User: The target is an SspB family protein from Sphingomonas.

Target sequence: MTEGTPDSLIPYDEIVQDALRAVVGRVLGQVETDGLPGNHHFYITFKTQAQDVNIPQHLIERYPDEMTIVIQNRYWDLHVSPSGFEVGLSFNQVGSKLSIPFAAITAFHDPAVDFALHFSAQVEDQQPEEIAEAENDPVVRPVEDGSNVVSVDFTRKK

Starting binder sequence: SRREVERLVREARRLIRELGDLDDQDLFSEAFTLIRRLERTDSEREARRLKRELEEAVEEMRERRRRSQ

Predicted complex (target, then binder):
């Protein structure tokens, strides 16, 4: 029997996911400085109970696994660091501060230009090991077309 | 029921775009979180429950649109 492809000692999947998470950090860093350009807005999905996620307890109770937030019209105090971001958002007309590490993000989507990244969460979420190996291999979604929309027009700011 | 879910998801996304000027984050977060859970579930019972919850969120978005018009 012929063996399959040998496992790599270089963790390319992790390296690629880290690089793609850095894209999210770069984009949010530009928004921190310049605001949202044009009609861009972001849907960000993250594991609510991942390590270093700090959000109000009632949101964890409401969304015990994953939650999606929208960065669009009403946000404030966006602060971006190498490891994650903080943002103010209103829920039920109460302002809350959310702190989300990039490692906890499972999806980033900008529907204005149909740009999306999908990740496996890189931190353990307090589950047994049966989850960590099976889910990390299948999904790396780099920017998938040759149009390279990342360099697109930032001149229309709201 | 998969076709019904797809139609509901399209309607929810359309309403969020139309309501983009509203500042109520929790309704949008709820709708998108339900959508992602619907995409991942393999349980017919869970899918039916999630579909009903998303229908309720969509109806609330429609009501918000009517009040803001």
């Amino acid at each position: 029997m012929t063996e399959g492809t040998p496992d790599s000692l270089i963790p390319y999947d992790e390296i690629v996911q880290d690089a793609l998470r850095a894209v999210v950090g770069r984009v949010l860093g530009q928004v921190e400085t310049d605001g949202l350009p044009g009609n861009h807005h972001f849907y960000i999905t993250f594991k609510t109970q991942a390590q270093d996620v700090n959000i109000p307890q009632h949101l964890i109770e409401r969304y015990p696994d994953e939650m999606t937030i929208v960065i669009q019209n009403r946000y404030w105090d966006l602060h971006v660091s190498p490891s994650g971001f903080e943002v103010g958002l209103s829920f039920n007309q109460v302002g809350s501060k959310l702190s989300i590490p990039f490692a906890a993000i499972t999806a980033f989507h900008d529907p204005a230009v149909d740009f999306a990244l999908h990740f496996s969460a890189q931190v353990e979420d307090q589950q047994p090991e049966e989850i960590a190996e099976a889910e990390n291999d299948p999904v790396v979604r780099p920017v998938e077309d040759g149009s390279n929309v990342v360099s697109v027009d930032f001149t229309r700011k709201k | 029921s998969r076709r019904e879910v797809e139609r509901l998801v399209r309607e929810a996304r359309r309403l969020i775009r139309e309501l983009g000027d509203l500042d109520d984050q929790d309704l949008f977060s709820e709708a998108f979180t339900l959508i992602r859970r619907l995409e991942r579930t393999d349980s017919e019972r869970e899918a039916r429950r999630l579909k009903r919850e998303l229908e309720e969120a969509v109806e609330e978005m429609r009501e918000r649109r009517r009040r803001s018009q």

Model: Every structure and binding outcome here comes from prediction, and none from measurement.

User: Is mutating the binder with Asp21→Ala and Leu22→Glu predicted to be favourable or unfavourable for binding?

Model: Neither; it looks neutral. In the binder's first helix, Asp21 only grazes the target's Asn73, and Leu22 has no steady partner. Their replacements merely brush the target loop from Gln72 to Arg74, so little seems at stake. The starting design remains the parent.

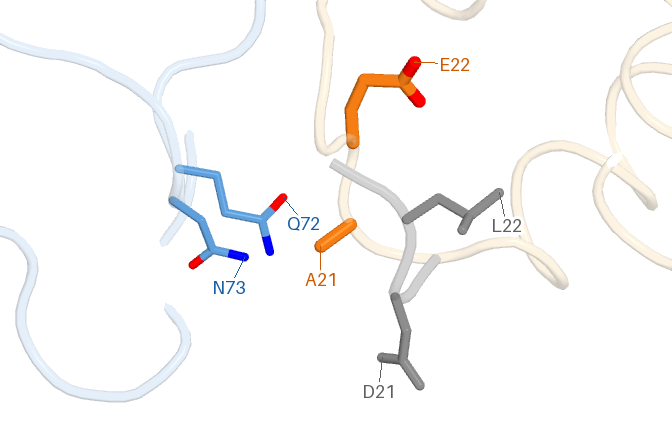
Asp21→Ala and Leu22→Glu near target Gln72 and Asn73, with the old binder laid onto the new pose, old side chains gray, new ones orange and target residues blue. In every panel, a dashed line is a polar contact in that particular model; the description keeps to bonds found in a majority of the models.

User: Where does the Leu22→Val, Phe32→Tyr mutant land relative to the parent?

Model: On par in the predictions, so the parent stays. Phe32, in the binder's second helix, rests against target strand residues Tyr43 and Thr68. Tyrosine keeps that seat and adds a hydrogen bond to target His109, while binder Asp24 gains bonds to the backbone of target Asn92 and Gln93. Val22 hardly reaches the target. The extra bonds bring no clear benefit.

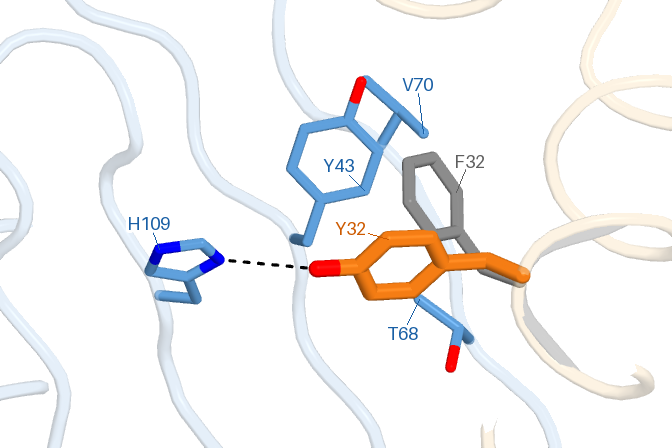
Phe32→Tyr with target Tyr43, Thr68, Val70 and His109.

User: Do Gly20→Leu and Gln25→Tyr make this a weaker binder?

Model: Yes, weaker by prediction, with no reliable placement on the target. Gly20 only skims target Gln72 and Asn73. Gln25, early in the second helix, hydrogen-bonds to the backbone of target Val70 and nestles against Val70, Leu89 and Phe91. A rigid ring may not fit there, though Leu20 could also be responsible.

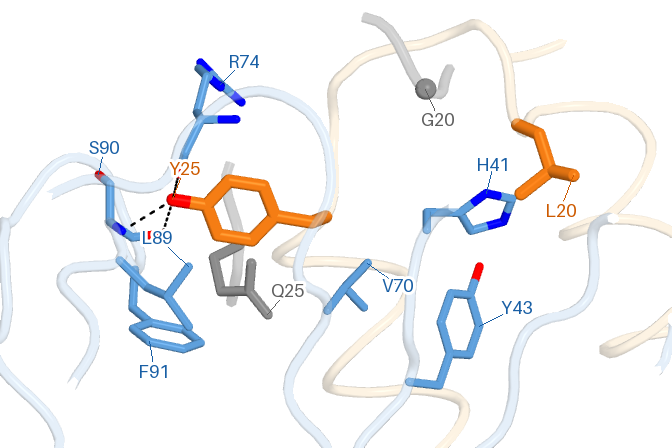
Gln25→Tyr and Gly20→Leu with target Val70, Leu89, Ser90 and Phe91.

User: Are Gly20→Thr and Gln25→Met favourable or unfavourable?

Model: Unfavourable in the model, and the binding mode becomes uncertain. Methionine has glutamine's reach but lacks its polar tip for bonding to the target backbone. Threonine also adds a branched side chain where glycine had none, so the causes cannot be separated.

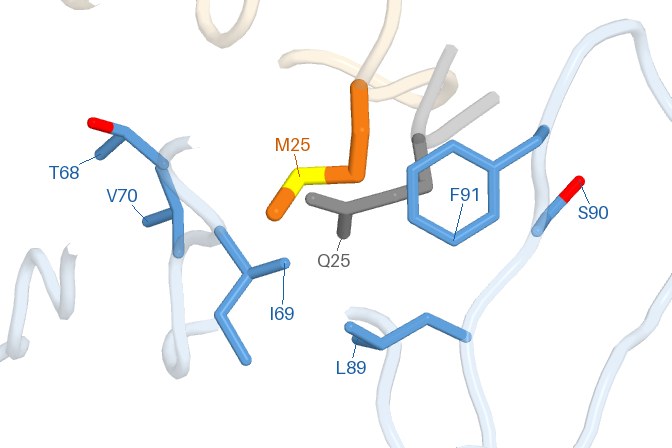
Gln25→Met with target Ile69, Val70, Leu89 and Phe91.

User: Where does Glu30→Met with Phe32→Asp land?

Model: Below the parent, with no dependable predicted complex. Methionine cannot form binder Glu30's salt bridge to target Arg62. Aspartate puts a short, charged group where a ring covered target Tyr43 and Thr68, which is plausibly costly because burying a charge strips away its water.

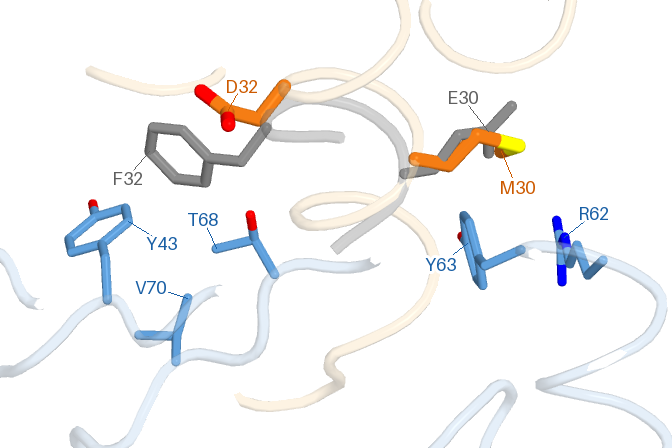
Phe32→Asp and Glu30→Met with target Tyr43, Arg62, Tyr63 and Thr68.

User: Do Gln25→Tyr and Asp26→Leu weaken binding?

Model: Yes, binding is expected to weaken, and the placement is unresolved. Binder Asp26 lies against target Phe91, which might seem to welcome leucine. But both mutants carrying Tyr25 lose ground, making it the common suspect and leaving Leu26 hard to judge.

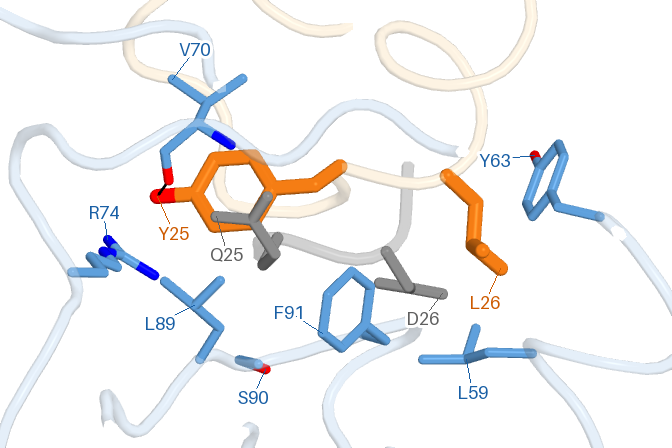
Gln25→Tyr and Asp26→Leu with target Tyr63, Val70, Leu89 and Phe91.

User: Are Gln25→Leu and Thr33→Gln favourable or unfavourable?

Model: Unfavourable as modelled, with no trustworthy docking. Binder Thr33 leans on target Tyr63 and hydrogen-bonds to the backbone of target Thr68. Glutamine may be too long for that bond, while leucine has no polar group to replace Gln25's. Either could loosen the second helix from the target strand.

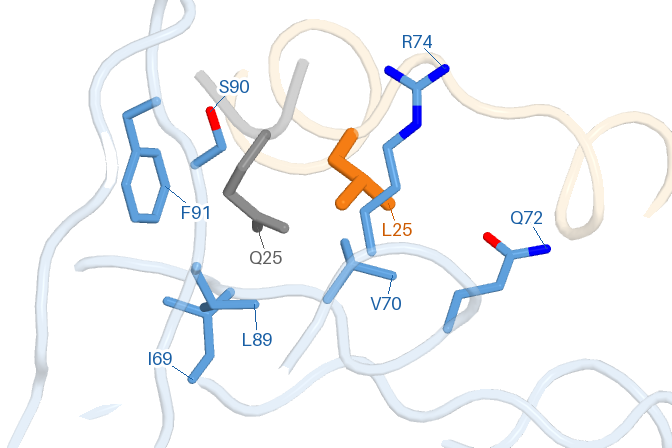
Gln25→Leu with target Ile69, Val70, Leu89 and Phe91.

User: How does Ser29→Asn with Phe32→Tyr compare with the parent?

Model: It is predicted to fall below it, without a well-defined position. Binder Ser29 also hydrogen-bonds to the backbone of target Thr68. Since Tyr32 is tolerated alongside Val22, suspicion falls on asparagine, which may be too large for such a close approach.

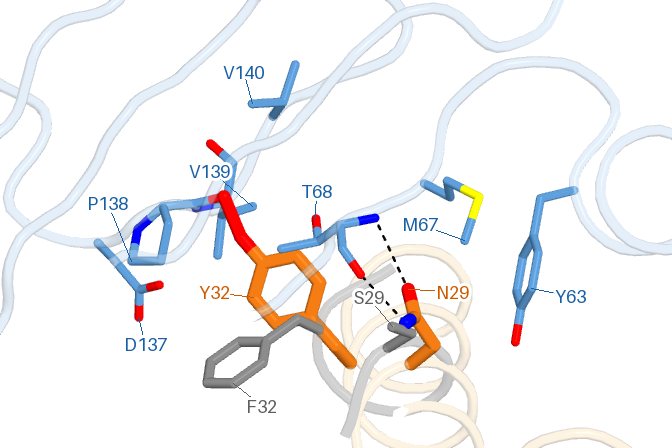
Ser29→Asn and Phe32→Tyr with target Tyr63, Met67 and Thr68.

User: Do Glu30→Tyr and Lys51→Arg make it a weaker binder?

Model: No, a stronger one by prediction, and this becomes the parent. Binder position 30 gives up its salt bridge with target Arg62, keeps its backbone hydrogen bond to target Tyr63 and now lays a ring against that residue. Binder Gln25 also gains contact with target Ser90. Position 51, in the third helix, has no steady partner before or after, so aromatic packing is the likelier explanation, though it is not tested alone.

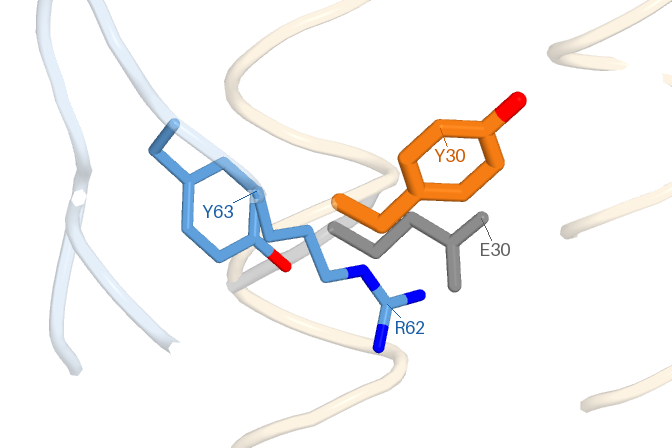
Glu30→Tyr with target Arg62 and Tyr63.

User: Are Gln25→Asp and Ser29→Thr favourable or unfavourable?

Model: Strongly unfavourable in the prediction, which finds no convincing arrangement. Aspartate may be too short to fill Gln25's place among target Val70, Leu89 and Phe91. Threonine keeps a hydroxyl but adds a methyl where the parent's Ser29 already sits against target Tyr63 and Met67.

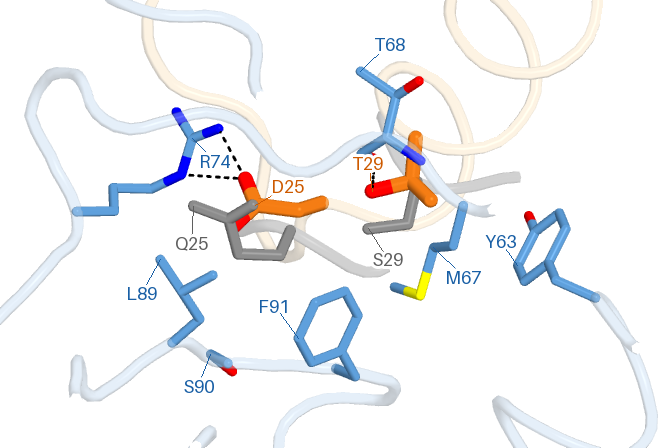
Gln25→Asp and Ser29→Thr with target Tyr63, Met67, Thr68, Leu89 and Phe91.

User: Where does the Arg13→Glu, Gln25→Glu mutant land?

Model: Above the parent in predicted binding, so both mutations carry forward. Binder Glu13, in the first helix, touches target Tyr43 as arginine did. Glu25 matches glutamine's length and keeps its main contacts, including a backbone-to-backbone bond with target Ser90.

Elsewhere, binder Asp26 picks up contact with target Phe91, and binder Thr33 a bond to the target's Thr68 backbone. Binder Phe32 loses touch with target Val70, and binder Arg36 loses its salt bridge to target Glu66. These trades do not clearly explain the gain, and neither mutation can take sole credit.

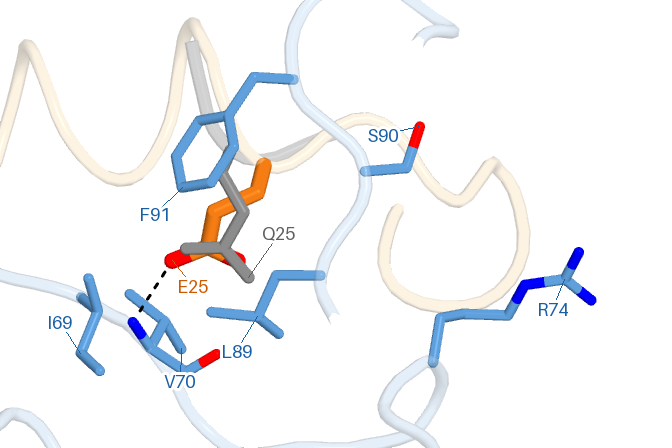
Gln25→Glu with target Val70, Arg74, Leu89, Ser90 and Phe91.

User: Do Glu13→Leu and Glu25→Met weaken binding?

Model: Yes, in the model, and the binder shifts. Leu13 loses contact with target Tyr43. Met25 fits the hydrophobic patch, even reaching target Ile69, but lacks the hydrogen bond to target Val70. Binder Thr33 loses its bond to target Thr68 too. New contacts from binder Ser29 and a restored salt bridge from binder Arg36 apparently do not compensate.

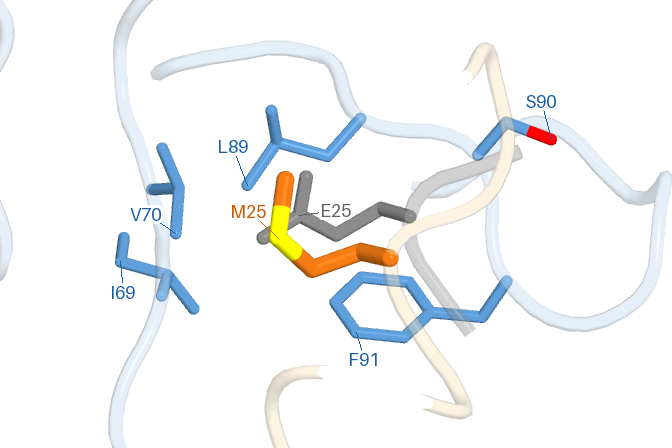
Glu25→Met with target Ile69, Val70, Leu89 and Phe91.

User: Are Thr33→Gln and Arg36→Gln favourable or unfavourable?

Model: Very unfavourable by prediction, leaving the binding mode in doubt. The mutations replace both Thr33, which bonds to the target's Thr68 backbone, and Arg36, which in this parent bonds to target Thr45. Both mutants with Gln33 fare badly, hinting that a short side chain belongs there, although each has another change.

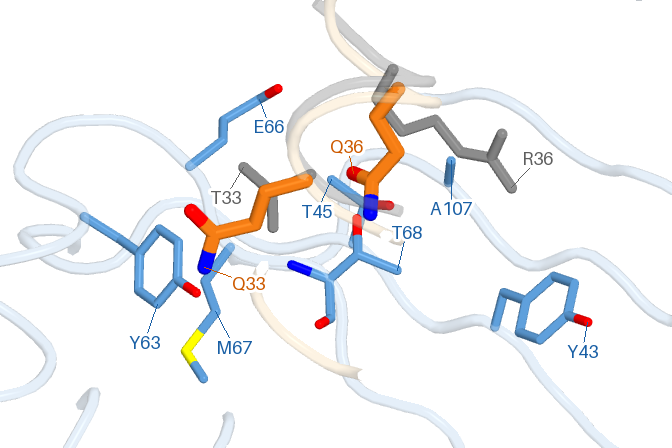
Thr33→Gln and Arg36→Gln laid onto the parent's pose, with target Thr45, Tyr63, Glu66 and Thr68.

User: Where does Gly20→Asp with Glu25→Gln land?

Model: Below the parent, as computed. Binder Asp20 gains packing and a hydrogen bond with target Asn73. Gln25 still bonds to target Val70 but no longer packs against it, and binder Asp24 and Asp26 lose their bond and packing, respectively, with target Asn92. The result fits a preference for Glu25, a cost to replacing Gly20, or both.

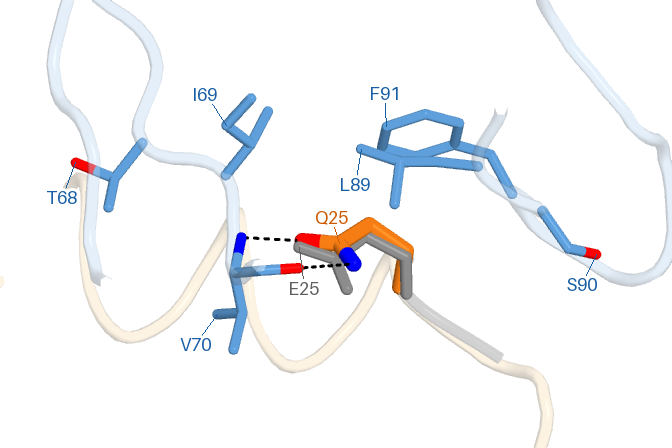
Glu25→Gln with target Val70, Leu89, Ser90 and Phe91.

User: Do Asp24→Glu and Ser29→Thr make it a weaker binder?

Model: Yes, it is predicted to be weaker. Asp24, in the binder loop before the second helix, touches target Asn92 and bonds to its backbone; the longer glutamate finds no steady partner. Thr29 keeps the bond to target Thr68 and adds contact with Tyr63, Met67 and Phe91, so threonine can fit. However, binder Glu25 loses its packing against target Val70 and Leu89 and its backbone bond to Ser90, suggesting that one or both mutations unseat it.

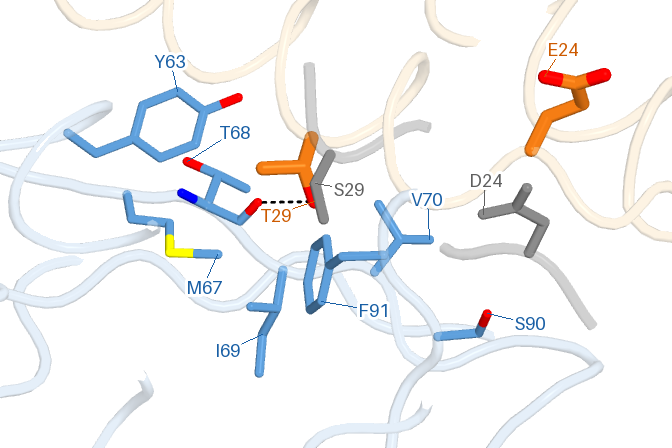
Ser29→Thr and Asp24→Glu with target Tyr63, Met67, Thr68 and Phe91.

User: Are Glu25→Arg and Asp26→His favourable or unfavourable?

Model: Severely unfavourable in the model, with no credible placement. The parent's Asp26 forms a salt bridge with target Arg62 and lies against target Phe91 and Asn92. Histidine removes that negative charge, while Arg25 brings a long, positive side chain to a largely hydrophobic site. Both could contribute.

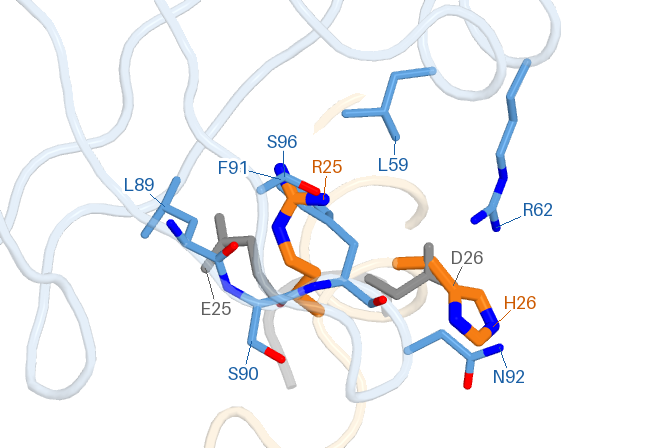
Glu25→Arg and Asp26→His laid onto the parent's pose, with target Arg62, Leu89, Phe91 and Asn92.

User: Where does the Asp23→Tyr, Ser29→Leu mutant land?

Model: Far below the parent by prediction, and its position is uncertain. Binder loop residue Asp23 bonds to target Ser90 through its backbone, which tyrosine could in principle do too. Leucine cannot replace Ser29's hydroxyl bond to target Thr68 and may crowd the strand, though a reshaped loop is also possible.

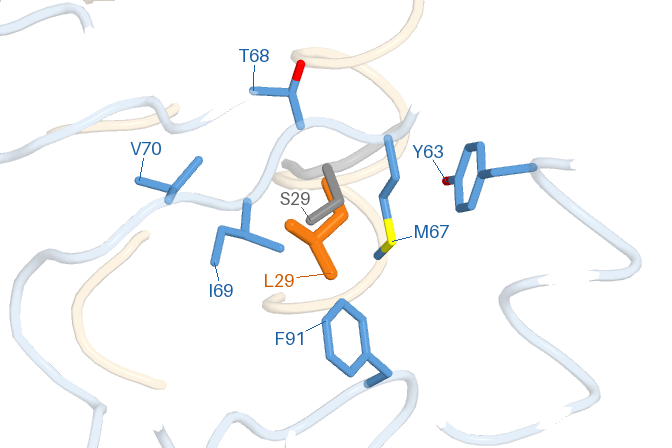
Ser29→Leu laid onto the parent's pose, with target Tyr63, Met67, Thr68 and Phe91.

User: Do Asp26→Arg and Phe28→Glu weaken binding?

Model: Yes, predicted binding is much weaker, and no clear docking emerges. Binder Arg26 would face target Arg62, swapping attraction for likely repulsion. Binder Phe28 only brushes target Val70 in this parent, but a charge may be unwelcome beside that nonpolar side chain.

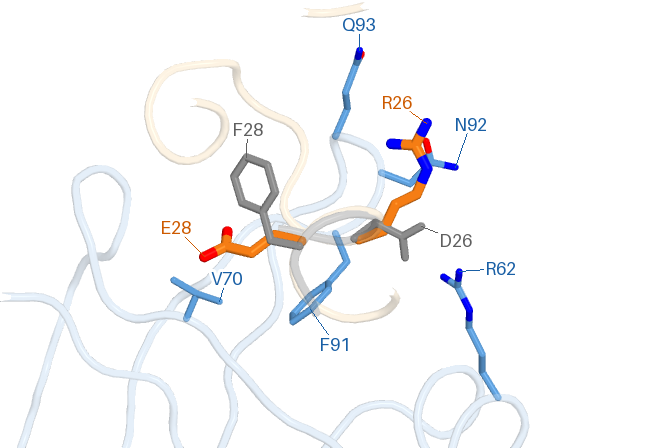
Asp26→Arg and Phe28→Glu laid onto the parent's pose, with target Arg62, Val70 and Phe91.

User: Are Phe32→Met and Glu53→Lys favourable or unfavourable?

Model: Favourable by prediction, and both are kept. Binder Met32 rests against target Tyr43 and Thr68 as phenylalanine did, while position 53, in the third helix, has no steady target contact either way. The binder shifts, perhaps because flexible methionine lets it settle differently, but the contacts do not show which mutation helps.

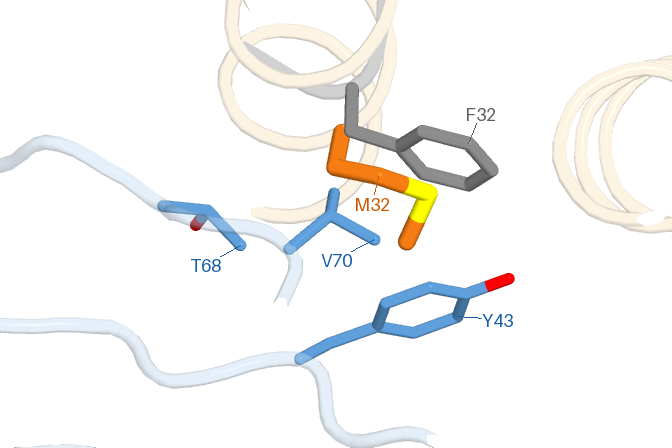
Phe32→Met with target Tyr43, Thr68 and Val70.

User: Which design is best overall?

Model: That last mutant, which has a confidently modelled interface and is predicted to bind far better than the start. It carries Arg13→Glu, Gln25→Glu, Glu30→Tyr, Phe32→Met, Lys51→Arg and Glu53→Lys.

Final sequence: SRREVERLVREAERLIRELGDLDDEDLFSYAMTLIRRLERTDSEREARRLRRKLEEAVEEMRERRRRSQ

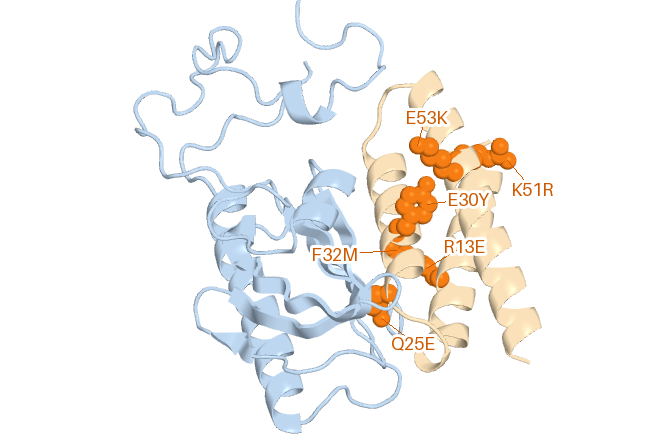
The whole final complex, with the target pale blue, the binder pale orange and side chains that differ from the start as orange spheres.

User: What does this target want from a binder?

Model: The predictions favour a helix lying along the target strand around Thr68 and Val70. At binder position 25 they favour glutamate, with glutamine also workable, each long enough to lie against target Val70, Leu89 and Phe91. Glu25's side-chain hydrogen bond is absent from the final model, so that bond alone cannot explain the preference. Binder positions 29 and 33 suit small hydroxyl residues, serine and threonine respectively, that reach the target's Thr68 backbone.

Around these, the models favour binder Tyr30 beside target Tyr63, and methionine or an aromatic ring at binder position 32, over target Tyr43 and Thr68. Binder Asp24 holds the target's Asn92 loop, Asp26 pairs with target Arg62, and Phe28 covers target Val70. At the edges, binder Glu13 meets target Tyr43, and binder Arg40 pairs with target Asp65 and Glu66.

Since the mutations all come in pairs, the warnings are inferences. The predictions argue against replacing Gly20, lengthening Asp24, putting hydrophobic, aromatic, short or positive residues at 25, removing the acid at 26, enlarging 29 or 33, and placing acids at 28 or 32. They favour preserving the central fit over adding hydrogen bonds at the rim.